The starting design was a 71-residue helical minibinder modelled against LolB, an outer-membrane lipoprotein of Gammaproteobacteria. All structures and binding effects described here were computed, and none were measured.

Target sequence: MMFSILRPFQRLAVSSLLLFLTACAGFTPRHEDAARAEHLWQMRNASLVGMSWILSGRVAVKSGQGSWQALLTWRQVAERYTINFQSPFGQLVARLMGDDSGVSLYLPDDRVLSSDDPARLLQEQLGWEVPVTGLRSWVAGIPALGDITSKSIDEKGRLQRLDQQGWSIDYARYARVQDIDMPGRVRLRRDDISIRLVIDRWELAGMRAQDQET

Starting design: MKFEKLSFEEIKKKFKELKDNPSYANLQLQLLRNQSDGGENGITDEQLKEILSPEDFEKLMKLKRSVYEDD

The binder rested on the target mainly through two helices. In helix 2, L29 and L32 covered a largely hydrophobic patch around the target's V93, flanked by polar contacts from N26, Q28 and R33. In helix 4, L63, V67 and Y68 lay across the target's strands, near its R58, A60 and Q69. Near the binder's N-terminus, F3 reached the target's L126.

Every mutation was in the binder, and each variant was made from and compared with the baseline, the best design up to that point.

## Variant 1: D70Y

D70, in the binder's tail, formed a salt bridge with the target's R185. With D70Y, computed binding stayed about level, and the baseline was kept. The tyrosine packed against the same arginine, suggesting that this spot did not strictly need a charge pair.

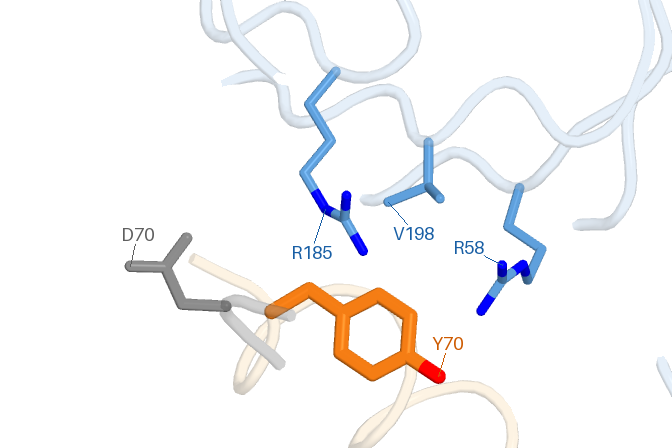
D70Y near the target's R58, R185 and V198, with the old side chain in gray, the new one in orange and target residues in blue. Here and below, any dashes link polar atoms that lie close in one sampled model; the text counts only contacts that most of the models share.

## Variant 2: N26G, L29A

N26 touched the target's P108 and hydrogen-bonded to its R111, while L29 lay against its V93, P108, L126 and W128. The pair N26G and L29A ranked about the same as the baseline and was not adopted. Both small residues only grazed the target. Small gains elsewhere, such as binder L32 reaching target P88, may have compensated, but the contacts did not fully explain this tolerance.

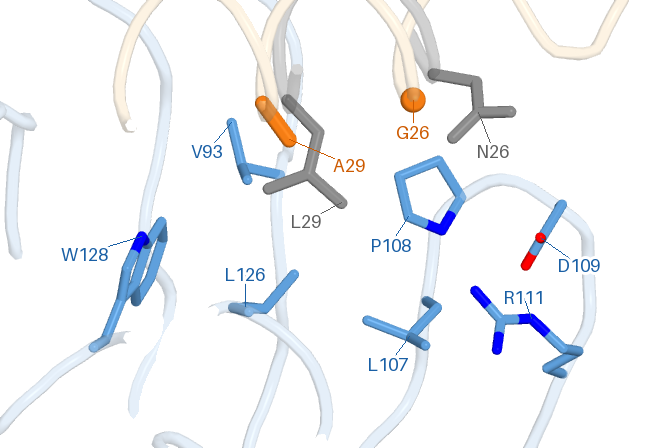
L29A and N26G beside the target's V93, P108, R111, L126 and W128.

## Variant 3: D20E, Q30E

Neither D20 in helix 1 nor Q30 in helix 2 made lasting contact with the target. Together, D20E and Q30E were predicted to improve binding and entered the baseline. The glutamates also stayed clear of the target, so the cause was probably indirect. Glutamate favors helices more than aspartate does, and the added negative charge may have suited the arginine-rich site.

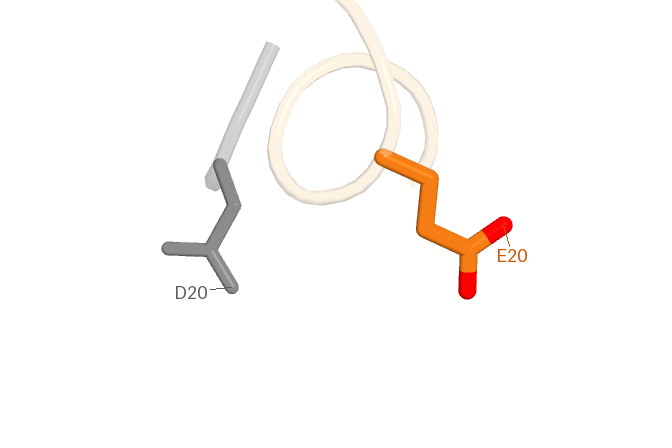
D20E, with the old binder laid onto the new pose and no target residue close enough to draw.

## Variant 4: F3I, R33K, L52F

F3 and R33 both leaned on the target's L126, with R33 also hydrogen-bonding to its backbone, and L52 touched the target's F89. Computed binding went down sharply with F3I, R33K and L52F, which were discarded. F52 still met target F89, but I3 merely brushed target Q125 and K33 lacked the hydrogen bond. A weaker hold around target L126 was a plausible cause, though no mutation could be singled out.

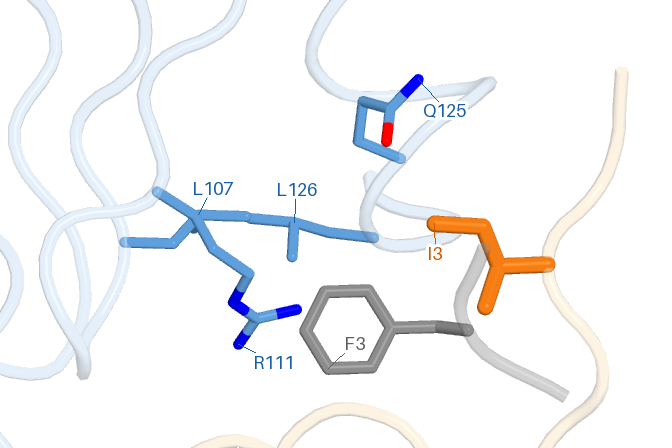
F3I with the target's L107, R111, Q125 and L126.

## Variant 5: L29I, L63I, Y68F

L29 sat in the hydrophobic patch, L63 lay on the target's R58, Q69, A70 and P88, and Y68 on its A60, K62 and R196. The combination L29I, L63I and Y68F ranked far worse and was dropped. No reliable pose emerged, so new contacts could not be read. Isoleucine branches at the β-carbon and fits helices less comfortably than leucine, which may have disturbed both interface helices.

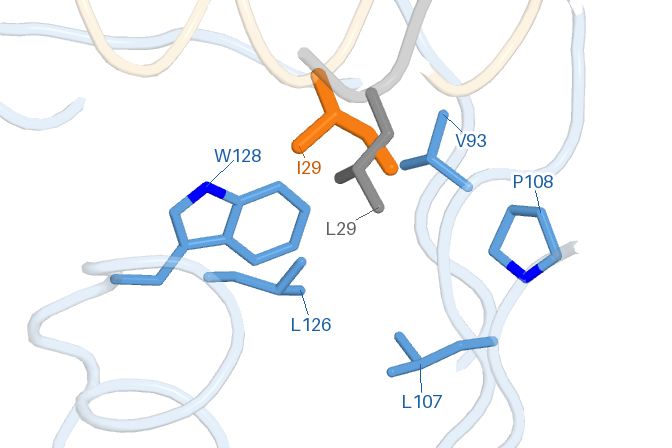
L29I among the target's V93, P108, L126 and W128.

## Variant 6: R33Q

R33, at the end of helix 2, packed against the target's L126 and hydrogen-bonded to its backbone. The predicted effect of R33Q alone was negative, leaving the baseline unchanged. Glutamine kept both interactions, while binder L32 shifted from target V93 to W128. These small differences offered no clear explanation.

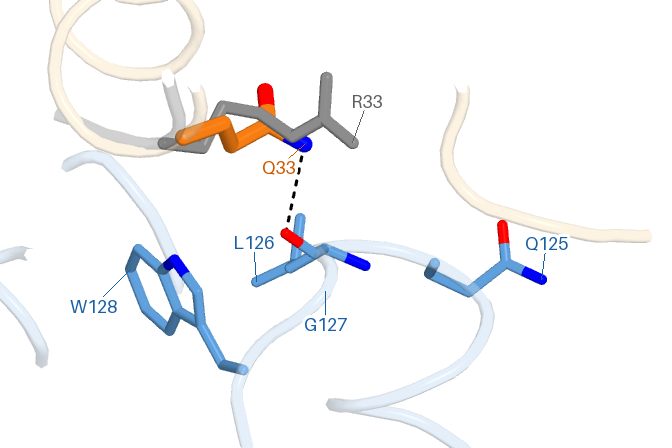
R33Q next to the target's Q125, L126, G127 and W128.

## Variant 7: S36L, K59W

S36, in the loop after helix 2, made a backbone hydrogen bond to the target's S67, and K59 in helix 4 just grazed its P88. S36L with K59W was predicted to impair binding severely and was not kept. The binding pose was too uncertain to interpret. Either bulky hydrophobic residue might have crowded the interface or altered the fold.

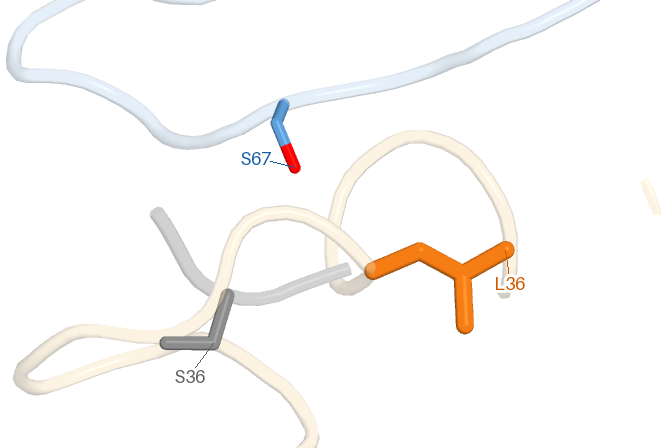
S36L near the target's S67, with the variant laid onto the earlier design's pose.

## Variant 8: L32F, D37N, L63F

L32 touched the target's S87 and V93, D37 its G66, and L63 the surface around its Q69 and P88. With L32F, D37N and L63F, the design ranked worse, and the baseline stood. F63 additionally reached target L71, but F32 left its partners and only skimmed target W68 and Q69, and N37 made little contact. Neighboring L29 and R33 also lost interactions, hinting that helix 2 had been unseated.

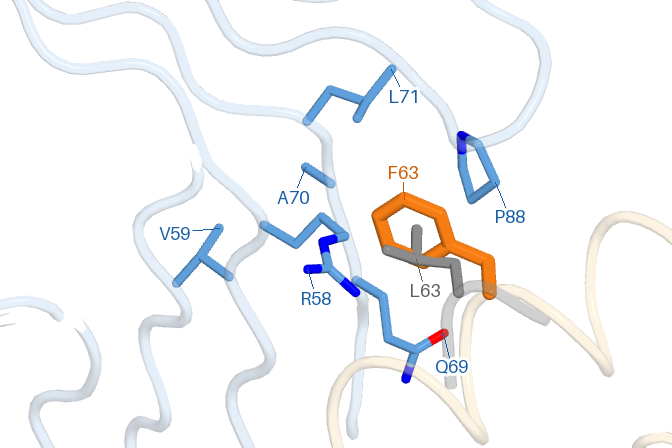
L63F against the target's R58, Q69, A70, L71 and P88.

## Variant 9: I11F, L18Y, R33Q

I11 and L18 in helix 1 had no persistent target contacts, whereas R33 held the target's L126 by packing and a hydrogen bond. Computed binding went up with I11F, L18Y and R33Q, and this became the baseline. Q33 kept only the packing, the aromatics stayed off the target, and binder L32 traded target V93 for W68 and W128. Since R33Q alone had ranked worse, the helix 1 mutations probably supplied the benefit, perhaps by changing the binder's internal packing.

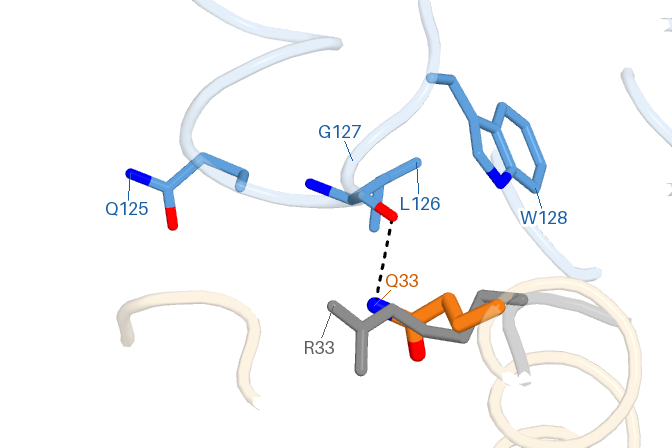
R33Q alongside the target's Q125, L126, G127 and W128.

## Variant 10: F3Y, L29V, K64Y

F3 now rested on the target's L126 and G127, L29 filled the hydrophobic patch, and K64 touched the target's Q69. F3Y, L29V and K64Y had a strongly negative predicted effect and were set aside. Both tyrosines preserved the old contacts, and Y3 added a backbone hydrogen bond to target E124. V29 reached only target V93, making the β-branched valine the likeliest, though unproven, cause.

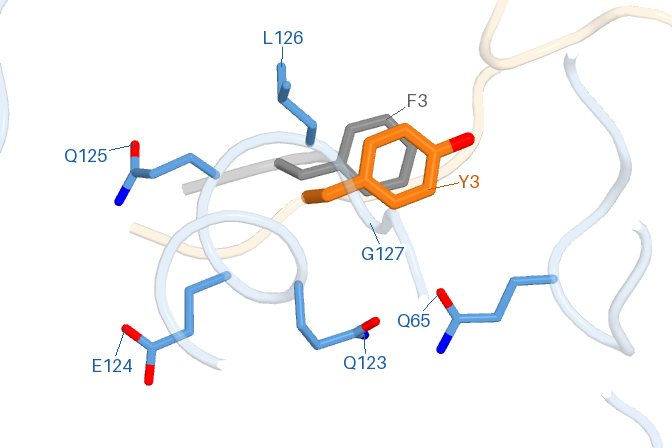
F3Y by the target's Q65, E124, L126 and G127.

## Variant 11: P22A, S23K, N26I

In the loop before helix 2, P22 made no regular contact and S23 brushed the target's D109. Nearby, N26 engaged the target's P108 and R111. The variant carrying P22A, S23K and N26I ranked far below the baseline and went no further. A22 barely reached the target and K23 did not engage it. I26 lay against target P108 and D109 without the hydrogen bond to R111, and binder L29 lost target P108. A branched hydrophobic residue may have fitted this charged rim poorly.

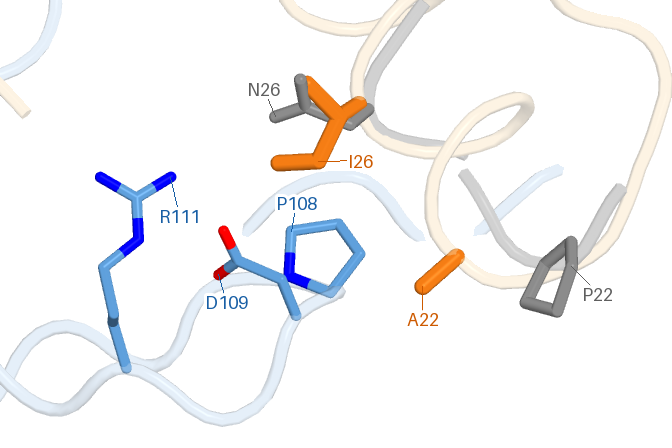
N26I and P22A near the target's P108, D109 and R111.

## Variant 12: N26G, L32F

N26 was hydrogen-bonded to the target's R111 and touched its P108, while L32 contacted its W68, S87 and W128. N26G plus L32F was predicted to impair binding, so neither was retained. G26 lost the hydrogen bond, and F32 spread onto target A70, Q86, P88 and V93 while leaving W68. N26G had been tolerated in variant 2 and both L32F variants ranked worse, suggesting that the ring fitted poorly despite its wider reach here.

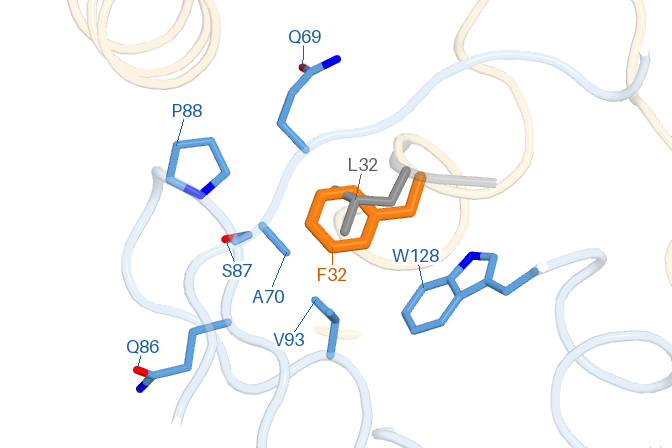
L32F amid the target's A70, Q86, S87, P88, V93 and W128.

## Variant 13: P22G

P22, in the loop leading into helix 2, had no lasting target partner. P22G had a positive predicted effect and was carried into the baseline. Glycine did not engage the target either, but new hydrogen bonds joined binder N26 to target D109 and binder Q33 to the backbone of target Q125. A more flexible loop may have let helix 2 settle more closely.

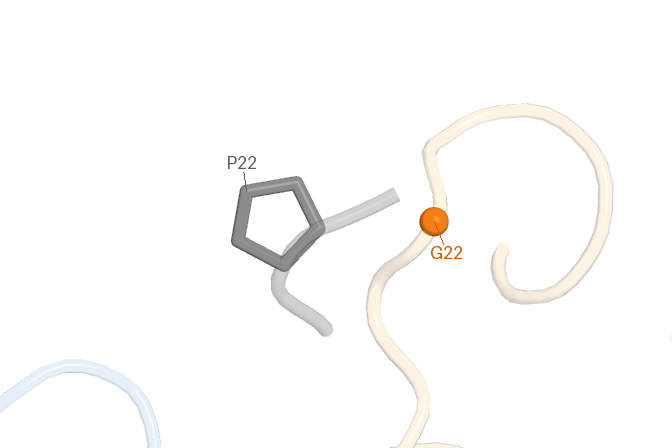
P22G, with the old binder laid onto the new pose and no target residue near enough to show.

## Variant 14: F3L, Q28V, M61I

F3 packed against the target's L126 and G127 and shared a backbone hydrogen bond with its E124. Q28 hydrogen-bonded to the target's S87 and touched its F89 and Q91, while M61 had no regular partner. Computed binding went down steeply with F3L, Q28V and M61I, and the baseline remained. L3 and V28 kept much of the packing but neither hydrogen bond, and I61 stayed off the target. These losses, and that of the salt bridge from binder D37 to target K62, probably contributed.

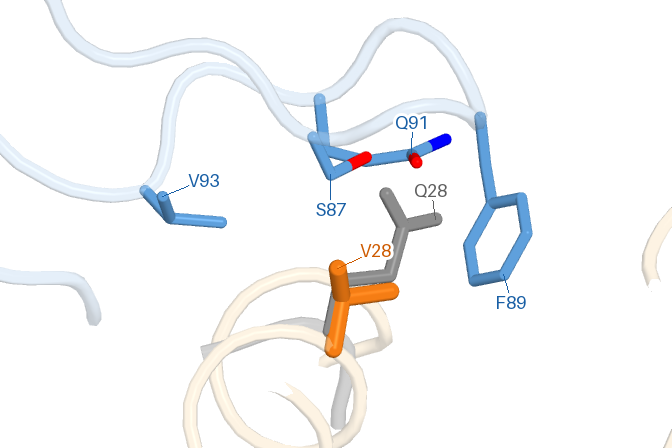
Q28V facing the target's S87, F89, Q91 and V93.

## Variant 15: F3M, K64A

F3 held the target's E124, L126 and G127, and K64 touched its Q69. F3M with K64A ranked much worse and was rejected. Alanine still reached target Q69, but methionine found no stable contact, and binder N26 and Q33 each lost a hydrogen bond. This pointed more toward position 3 than position 64.

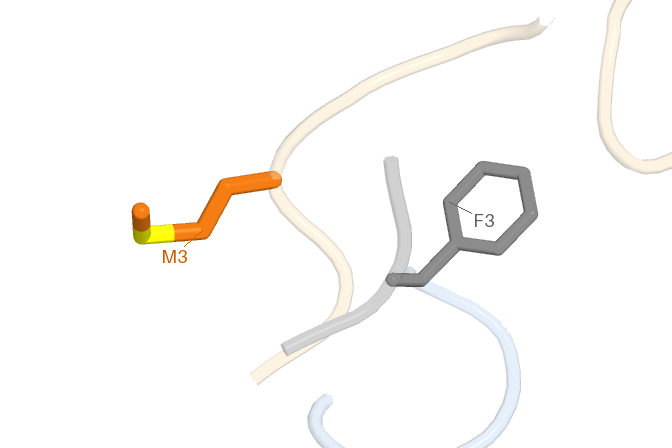
F3M, with the old binder laid onto the new pose and no target residue within drawing range.

## Variant 16: L29G, L63M

L29 occupied the hydrophobic patch, and L63 spanned the target's R58, Q69, A70, L71 and P88. The predicted effect of L29G and L63M was strongly negative, and both were dropped. Methionine kept all of leucine's partners, whereas G29 scarcely touched target V93 and binder N26 lost target P108 and R111. Because alanine had been tolerated at position 29, glycine's tendency to destabilize helices seemed a better explanation than lost bulk alone.

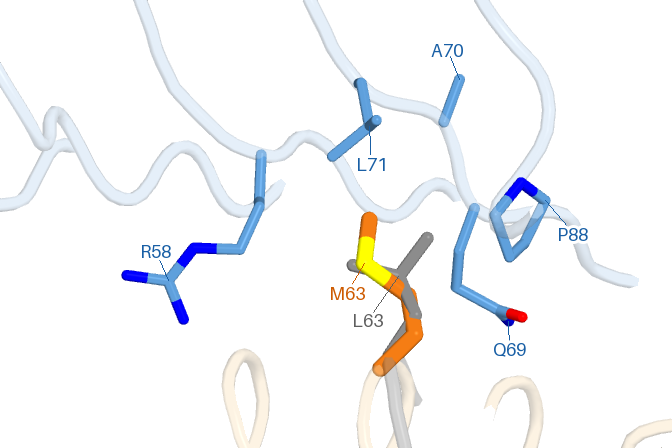
L63M on the target's R58, Q69, A70, L71 and P88.

## Variant 17: L29V, D56L

L29 contacted the target's V93, P108, L126 and W128, and D56 lay against its F89. L29V and D56L together were predicted to impair binding greatly, and the baseline held. L56 still met target F89, while V29 lost target L126 and W128. As in variant 10, valine may have suited this helical position poorly, although D56L could have shared the cost.

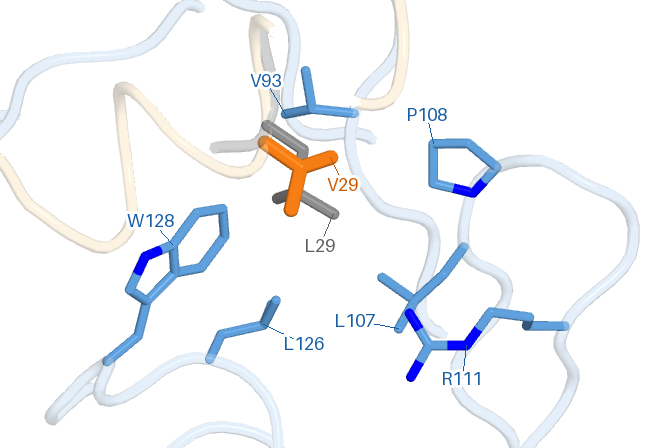
L29V among the target's V93, P108, L126 and W128.

## Variant 18: F3S

F3 lay over the target's L126 and G127, with its backbone bonded to the target's E124. F3S alone ranked worse and was not adopted. Serine made no lasting contact, and binder N26 and Q33 lost their hydrogen bonds to target R111 and Q125. The matching losses in variant 15 suggested that the ring also helped to position helix 2.

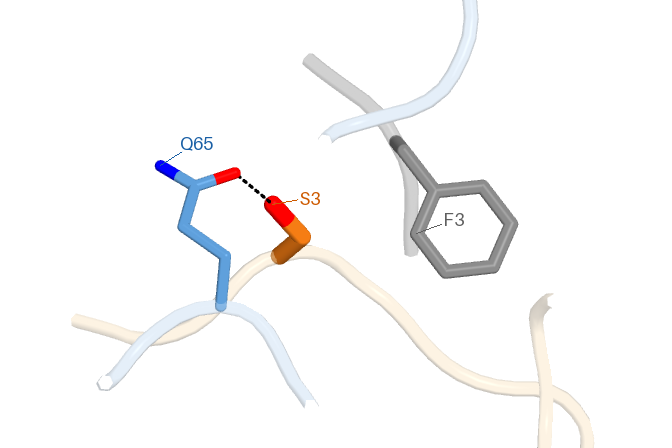
F3S near the target's Q65, with the old binder laid onto the new pose.

## Final design and the target's preferences

The best design was variant 13, which carried I11F, L18Y, D20E, P22G, Q30E and R33Q. It ranked far better than the start, and its interface was predicted with confidence.

Final design: MKFEKLSFEEFKKKFKEYKENGSYANLQLELLQNQSDGGENGITDEQLKEILSPEDFEKLMKLKRSVYEDD

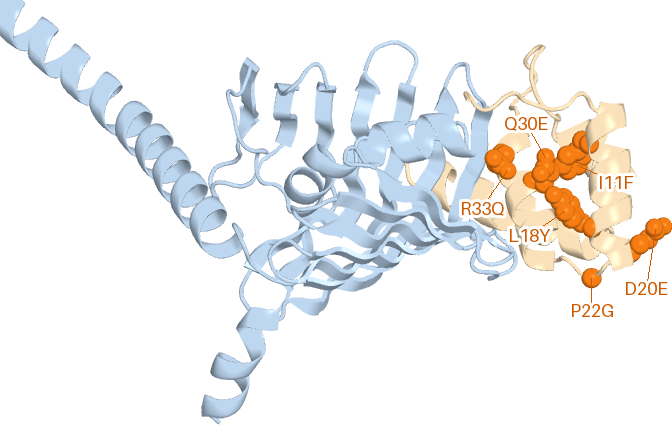
The whole final complex, with the target in pale blue, the binder in pale orange and side chains that differ from the start as orange spheres.

The predictions favored preserving the contact residues and adjusting the structure behind them, since only R33Q among the retained mutations touched the target. Aromatics at binder positions 11 and 18 and glutamates at 20 and 30 were favored as groups, and glycine at 22 on its own.

At the interface, the predictions favored phenylalanine at binder position 3 over the target's L126 and G127, and leucines at 29 and 32 on the patch around the target's V93 and W128. Alanine at 29 was tolerated alongside N26G, but every variant with valine, isoleucine or glycine there ranked far worse. Leucine also remained preferred at 63, beside the target's Q69 and P88, with binder V67 and Y68 covering the neighboring strands.

Around these hydrophobic contacts, the favored design kept polar partners: binder N26 for target D109 and R111, binder Q28 for target S87, and binder D37 for target K62. Its acidic tail met the target's arginines, although position 70 also accepted tyrosine. The predictions argued against replacing F3, placing β-branched residues on the binding face of helix 2, enlarging L32, or adding bulk at 36 and 59 together. Apart from F3S, these cautions rested on combined mutations and remained inferences.